# Fitting a nanobody to a ketosteroid isomerase-like enzyme

Our starting design is a 120-residue nanobody that sits against a largely helical face of a ketosteroid isomerase-like enzyme from Pseudomonadota. Every structure and outcome here is a model's prediction, plausible but untested by experiment.

Target: MSTPLTASDLAALFDAFNRHDIDAVMAPFAEDCVFYTVAGEAEHGTRIEGREAIARAFTGVWTAMPDVQWADHSHFLSEDGTRGVSQWTFRATNPDGTRIEVQGADLFRIADGRIVEKQALRKQRPSIPAR

Starting binder: QWQLVESGGGLVQAGGSLRLSCTASGFTLKNTPVAWYRQTAGNEREWVAFIISSRFIDYAKSVKGRFTISRDNAKNTVYLQMNSLKPEDTAVYYCATEAIDYRGIRTIHWGQGTPVTVSS

Predicted complex (target, then binder):
């Protein structure tokens, strides 16, 4: 029996996202996992399937925004542990010096103690002026 | 400015080896996805290999077992070691990385390319 995924595991996931550590980020993901991005032409954004493609997408965000952080993250799971939610504030600096500070969340599906789906959602907010 | 610069291309006989280098300036390649592509005249660029970390490496079927991608973070450089070269490996080789902005828009940053010719 696999170890259940906990809210503490989701906290560690976002600590890994904040360290920009792709191996730690990907460790809880299932082999056949799916990621739905915050934006795209479909109602779900863009669907990305598989560990390698998802790792490329996550690292692509760090490449574009080297200071990006998912700040003030908090997490909870459904009673049966098959669903999870992580809430955070996305903070980053654009190349032109303007800043992004928006609240968002990830919705997770979990099976056998592994993430099988991550769906990202963010509030819409204009970039704010450089300091 | 972000730049990727390839080097190491040239003329080599079939069965020979070359090592291509891709060095970044203006940003760090650590935990950055880097891919190699190649292009022959009149064709679209074809994916060859990528690296994100030592745990996330993959190759096109046509080069698997012959090519090895690696990264030296201290030199901010990604390498493509090409062994057992065949005439069909003749192409201009490009390194590339992708960035995904806050809106989810993907941009590919290309190097200038380094030509490789494999003679029979």
């Amino acid at each position: 029996m696999s170890t259940p995924l906990t809210a503490s595991d989701l906290a560690a996931l976002f600590d890994a996202f904040n360290r920009h550590d792709i191996d730690a980020v990907m460790a809880p993901f299932a082999e056949d996992c799916v990621f739905y991005t915050v934006a795209g032409e479909a109602e779900h954004g863009t669907r990305i399937e598989g560990r390698e493609a998802i790792a490329r997408a996550f690292t692509g965000v760090w490449t574009a925004m080297p200071d990006v952080q998912w700040a003030d993250h908090s997490h909870f799971l459904s009673e049966d542990g098959t669903r999870g939610v992580s809430q955070w504030t996305f903070r980053a600096t654009n190349p032109d010096g303007t800043r992004i500070e928006v609240q968002g969340a990830d919705l997770f599906r979990i099976a056998d103690g592994r993430i099988v789906e991550k769906q990202a959602l963010r509030k819409q907010r204009p970039s704010i002026p450089a300091r | 400015q972000w730049q990727l610069v390839e080097s190491g291309g040239g003329l080599v006989q079939a069965g020979g080896s070359l090592r291509l280098s891709c060095t970044a300036s203006g940003f760090t390649l650590k935990n950055t996805p880097v891919a190699w592509y190649r292009q022959t005249a009149g064709n679209e660029r074809e994916w060859v290999a990528f690296i994100i970390s030592s745990r996330f490496i993959d190759y096109a079927k046509s080069v698997k077992g012959r090519f090895t991608i690696s990264r030296d973070n201290a030199k901010n450089t990604v390498y493509l070691q090409m062994n057992s070269l065949k005439p069909e490996d003749t192409a201009v080789y490009y390194c590339a990385t992708e960035a995904i902005d806050y809106r989810g828009i993907r941009t590919i940053h290309w190097g200038q390319g380094t030509p490789v010719t494999v003679s029979s």

Numbering is sequential along each chain, without an antibody scheme. In the binder's CDR1 loop, N31, T32 and P33 rest on target W62, T63 and T59, respectively. In CDR2, I52 and F56 flank target A55, while S53 hydrogen-bonds to target D23. In CDR3, E98 forms a salt bridge with target R56, I100 lies over target G60, and Y102 reaches target R122. Each mutant is built from, and compared with, the best design so far, which we call the reference. Mutations always refer to the binder.

## 1. G104F

Q: Is G104F predicted to improve binding, or is it a liability?

A: It improves predicted binding. Glycine at this CDR3 position has no steady contact, whereas phenylalanine lies against target F35, T37, A57 and V61. Covering this mostly hydrophobic patch probably outweighs binder A99 losing touch with target T63. This mutant becomes the reference.

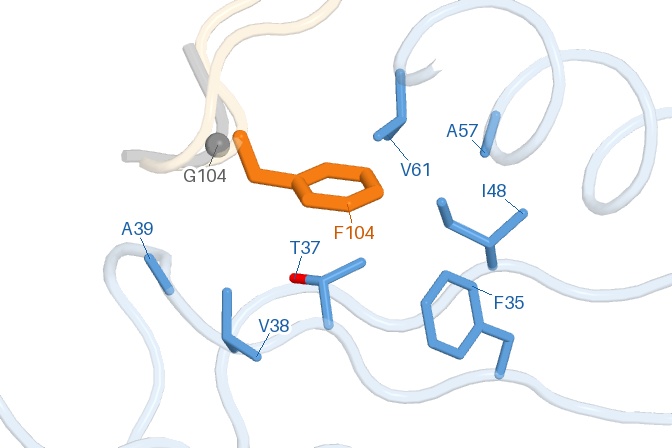
G104F is shown beside target F35, T37, A57 and V61, with the old residue gray, the new one orange and the target's residues blue. Here and below, any dashes link polar atoms that lie close in one sampled model; a bond that most other predictions lack is treated as absent in the text.

## 2. P33A and R103D

Q: How do P33A and R103D change binding?

A: They boost modelled binding. In CDR3, R103 only grazes target A39 and R122, while D103 forms a salt bridge with that arginine. In CDR1, alanine loosens proline's contact with target T59. Replacing a like charge with an opposite one is a plausible benefit, but we cannot separate the two mutations. Both carry forward.

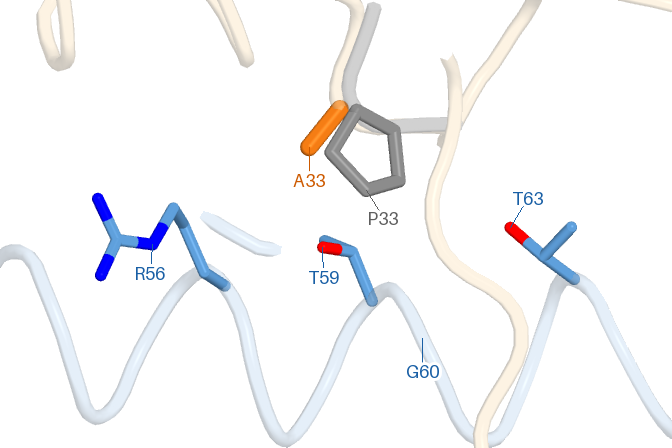
P33A is shown with target R56, T59, G60 and T63.

## 3. F50D

Q: Is the F50D mutant predicted to be an improvement on the reference?

A: No, it is roughly equal. The CDR2 phenylalanine rests against target E52. Aspartate gains a salt bridge with target R56 but puts its negative charge near that same glutamate, so attraction and repulsion may cancel. We keep F50.

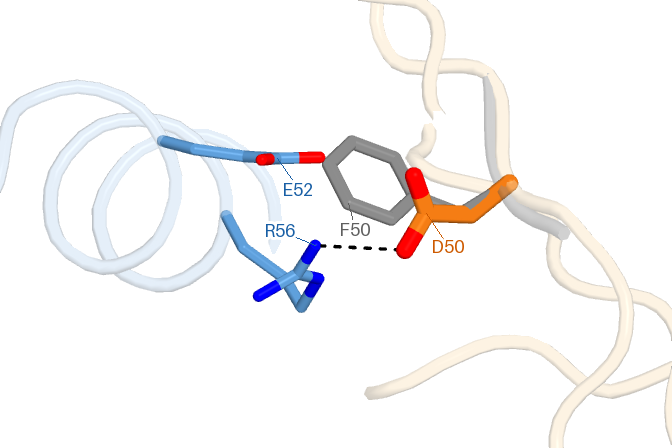
F50D is shown with target E52 and R56.

## 4. R55S and D103R

Q: True or false: R55S with D103R would favor binding.

A: False; predicted binding is about the same. In CDR2, serine only brushes target D23, where arginine makes fuller contact. Restoring binder R103 removes the salt bridge to target R122, and binder Y102 shifts its packing from there toward target N94. The bridge seems dispensable in this combination. The reference stands.

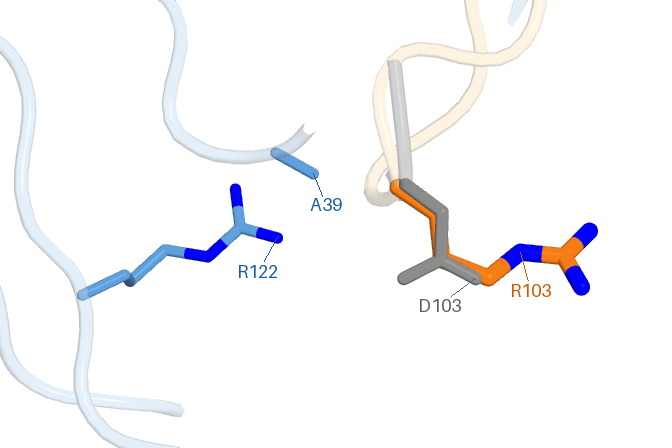
D103R is shown with target A39 and R122.

## 5. N31R, E98V and Y102V

Q: Do N31R, E98V and Y102V together improve binding, or are they a liability?

A: They are a severe predicted liability, and the model cannot place the mutant reliably. In the reference, binder N31 and E98 touch the target lightly, but Y102 nestles against target F90, I100, V102 and R122, also hydrogen-bonding to R122. Valine lacks tyrosine's reach and hydroxyl, which may matter, although any of the three mutations could contribute. None is kept.

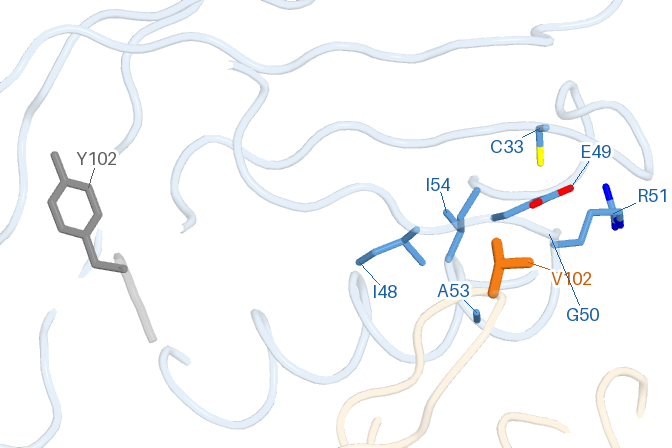
Y102V is shown near target I48, E49 and R51, with the mutant laid onto the reference pose.

## 6. A99Y

Q: Briefly, what does A99Y do to binding?

A: It sharply erodes predicted binding. The CDR3 alanine sits against target A64. Tyrosine touches target T63 as well, while binder F104 loses contact with target A57. The bulky ring may disturb how the loop sits, though these modest contact changes hardly explain so large a drop. Alanine stays.

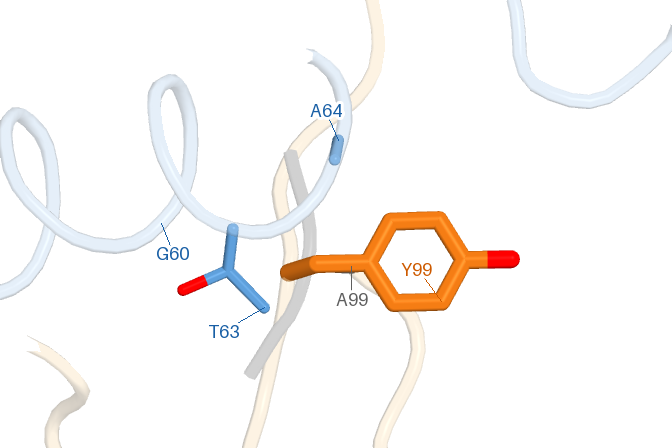
A99Y is shown with target G60, T63 and A64.

## 7. F56W and F104G

Q: Should we expect F56W with F104G to improve on the reference?

A: No, the prediction is a step backward. In CDR2, tryptophan retains phenylalanine's contacts with target M26, R51, E52 and A55 and adds a hydrogen bond to target D23. In CDR3, glycine vacates the hydrophobic patch, and binder D103 loses its salt bridge. Those losses are tempting to blame, but this pair alone cannot establish the cause. We keep neither mutation.

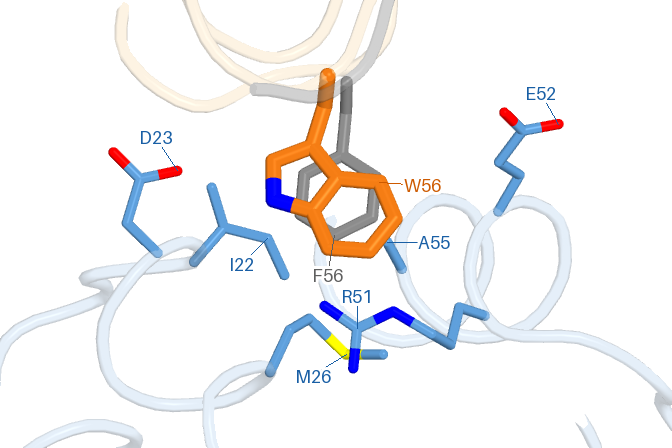
F56W is shown with target D23, M26, R51, E52 and A55.

## 8. F104G and T107S

Q: True or false: relative to the reference, F104G with T107S would favor binding.

A: False; computed binding is essentially unaffected. CDR3 position 107 makes no steady contact as either threonine or serine. Binder G104 gives up the hydrophobic patch and merely skims target A39. The binder's D103 bridge also disappears, as does its I52 contact with target T59. The contacts do not explain why this costs so little. The reference is unchanged.

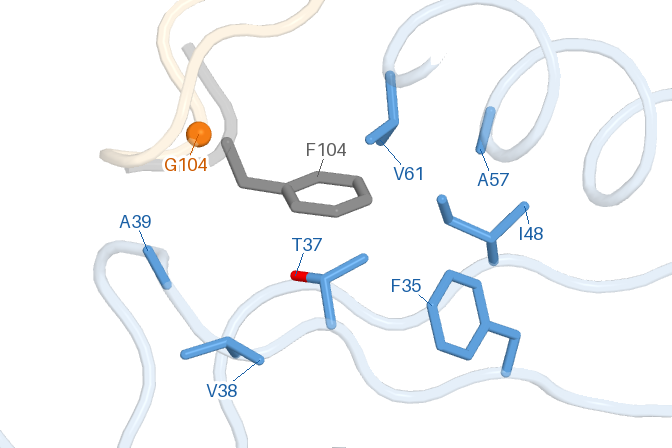
F104G is shown with target F35, T37, A39, A57 and V61.

## 9. R55G, E98H and I100L

Q: Do R55G, E98H and I100L help binding, or are they a liability?

A: They are a major liability in the model, which finds no dependable pose. In the reference, binder R55 leans on target D23, and binder E98 lies near target R56. Binder I100 fits against target A57, G60 and V61, sharing a backbone hydrogen bond with G60. Leucine's different branching might spoil that fit, but the removal of two charges could also matter. All three mutations are dropped.

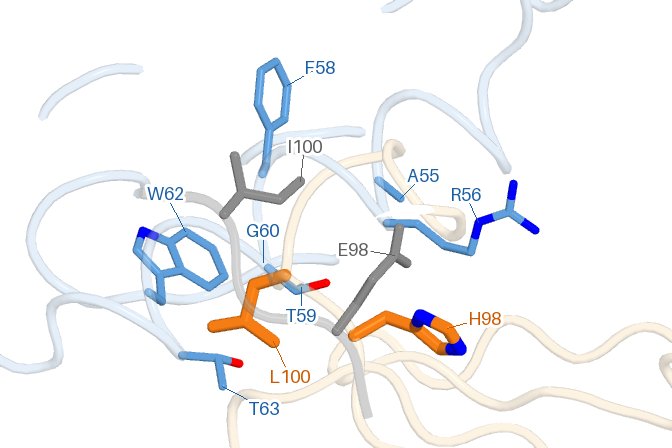
I100L and E98H are shown near target R56, T59, G60 and T63, with the mutant laid onto the reference pose.

## 10. I52L and I100T

Q: How, in short, do I52L and I100T change binding?

A: They greatly weaken predicted binding. In CDR2, leucine meets the same target residues as isoleucine: I22, A55, R56 and T59. In CDR3, threonine preserves the backbone hydrogen bond to target G60 but loses target A57 and V61. This suggests that a smaller, polar side chain covers the helix poorly, though its effect is not isolated. Both isoleucines remain.

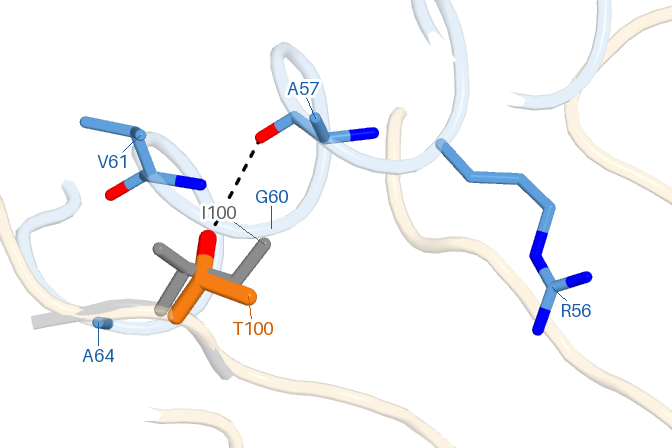
I100T is shown with target A57, G60 and V61.

## 11. D58R and Y102Q

Q: Is the mutant carrying D58R and Y102Q predicted to be an improvement?

A: No, it is about level. In CDR2, arginine turns a like-charge encounter with target E52 into a salt bridge. In CDR3, glutamine gives up tyrosine's packing against target F90, V102 and R122. It still touches target I100, keeps the backbone hydrogen bond to target R122, and adds a hydrogen bond to target S127. Gains and losses may balance, and the reference stays.

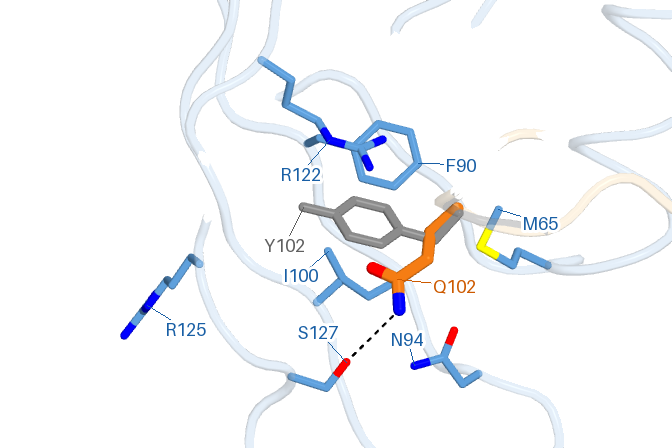
Y102Q is shown with target F90, I100, R122 and S127.

## 12. F104V

Q: True or false: F104V would favor binding.

A: False; it is predicted to disfavor binding strongly. Valine touches target T37 and A39 but misses F35, A57 and V61. The binder also loses its D103 bridge and the contact between framework W2 and target T63. Lost packing seems an incomplete explanation, since glycine is tolerated in mutant 8. Perhaps valine's branching near the backbone strains the loop. We retain F104.

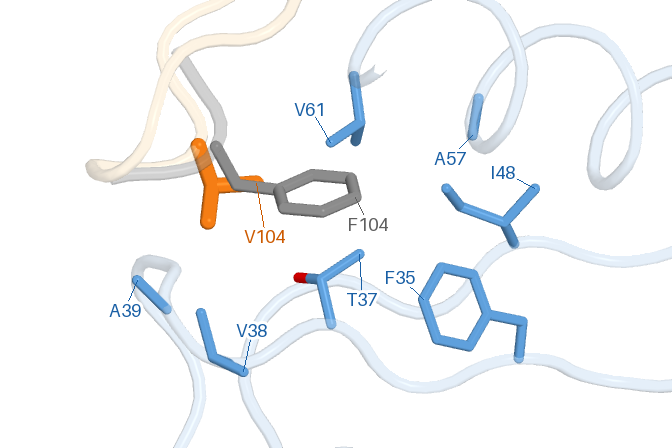
F104V is shown with target F35, T37, A39, A57 and V61.

## 13. F104G

Q: Does F104G alone improve binding, or is it a liability?

A: Neither; the prediction is neutral. The ring's contacts give way to a light touch on target A39, and binder D103 loses its bridge. Binder T32 and I100 also part from target T63 and V61, respectively. These losses leave the tie unexplained. Given mutant 1, the ring's value apparently depends on the surrounding sequence, and its removal alone does not account for mutant 7. The reference keeps F104.

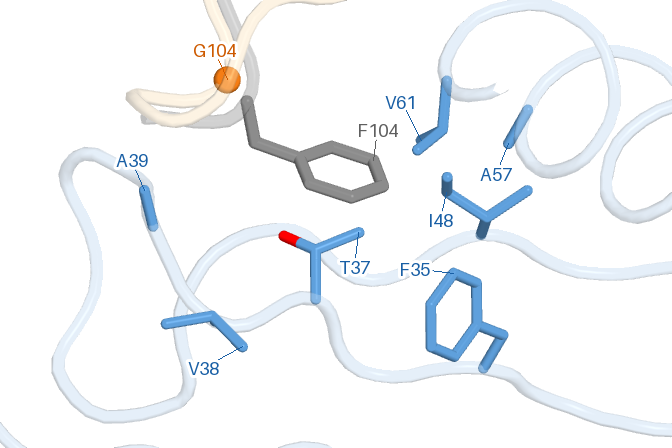
F104G is shown beside target F35, T37, V38, A39, I48, A57 and V61.

## 14. A33P, I52L and F56W

Q: What do A33P, I52L and F56W do to binding?

A: They boost predicted binding. The restored CDR1 proline settles against target T59 and G60, where alanine only grazes the helix. In CDR2, L52 keeps target A55 and R56 but releases I22 and T59, while W56 keeps target M26, R51 and A55 but releases E52. Meanwhile, target T63 gains packing from binder F27 and A99 and a backbone hydrogen bond from binder E98.

The loops may be settling together into a better fit. I52L and F56W each appear in an earlier, poorer mutant, so context seems to matter, and no single mutation earns the credit. All three carry forward.

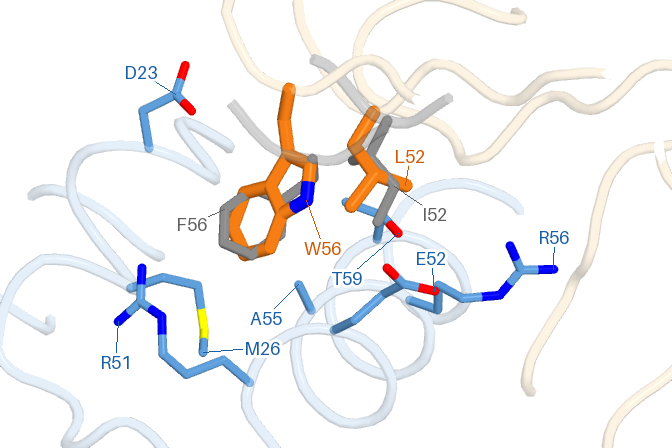
F56W and I52L are shown with target M26, R51, E52, A55, R56 and T59.

## 15. S53E, W56D and D103E

Q: Are S53E, W56D and D103E predicted to improve on the reference?

A: No, they are a large step backward, with no trustworthy pose. In the reference, binder S53 hydrogen-bonds to target D23, binder W56 covers target M26, R51 and A55, and binder D103 pairs with target R122. Glutamate at 53 could repel target D23, aspartate at 56 removes a broad ring, and the longer acid at 103 may alter the bridge. We cannot apportion the damage, and none is kept.

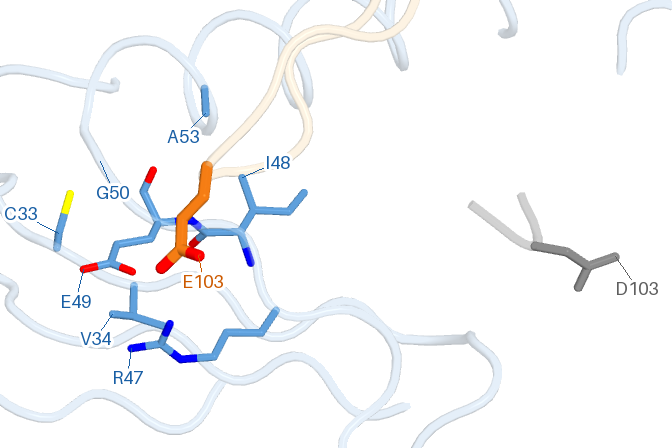
D103E is shown near target R47, I48 and E49, with the mutant laid onto the reference pose.

## What this target wants

The best design is mutant 14, which is predicted to bind far better than the start and has a confidently modelled interface. Its net mutations are I52L, F56W, R103D and G104F.

Final binder: QWQLVESGGGLVQAGGSLRLSCTASGFTLKNTPVAWYRQTAGNEREWVAFILSSRWIDYAKSVKGRFTISRDNAKNTVYLQMNSLKPEDTAVYYCATEAIDYDFIRTIHWGQGTPVTVSS

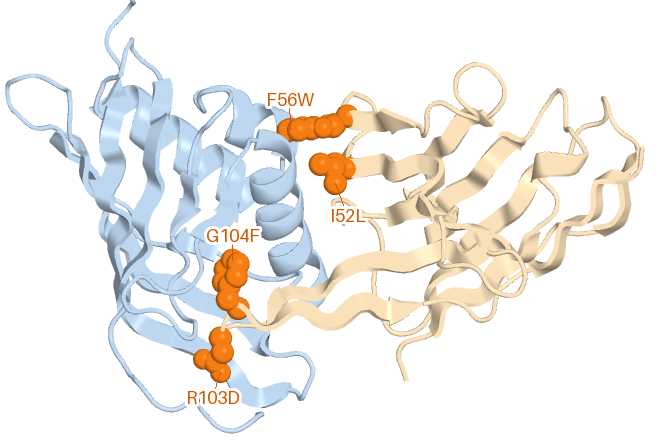
The final complex is shown with the target pale blue, the binder pale orange and the side chains that differ from the start as orange spheres.

The predictions favor a close, largely hydrophobic fit along the target helix from R51 to A64. Binder P33, L52 and W56 work as a set, alongside a small alanine at 99 and isoleucine at 100. Binder Y102 and F104 extend aromatic rings onto neighboring hydrophobic patches, although glutamine at 102 (with D58R) and glycine at 104 can be tolerated.

Among polar contacts, the favored design pairs binder S53 with target D23, binder E98 with target R56, and binder D103 with target R122, though that last bridge appears optional. A new salt bridge does not guarantee a gain, particularly where target E52 and R56 present opposite charges side by side.

The predictions argue most directly against bulky tyrosine at binder position 99 and valine at 104. With less certainty, because the mutations come in groups, they also discourage replacing binder E98 or I100, shrinking Y102 to valine, or putting acids at binder positions 53 and 56.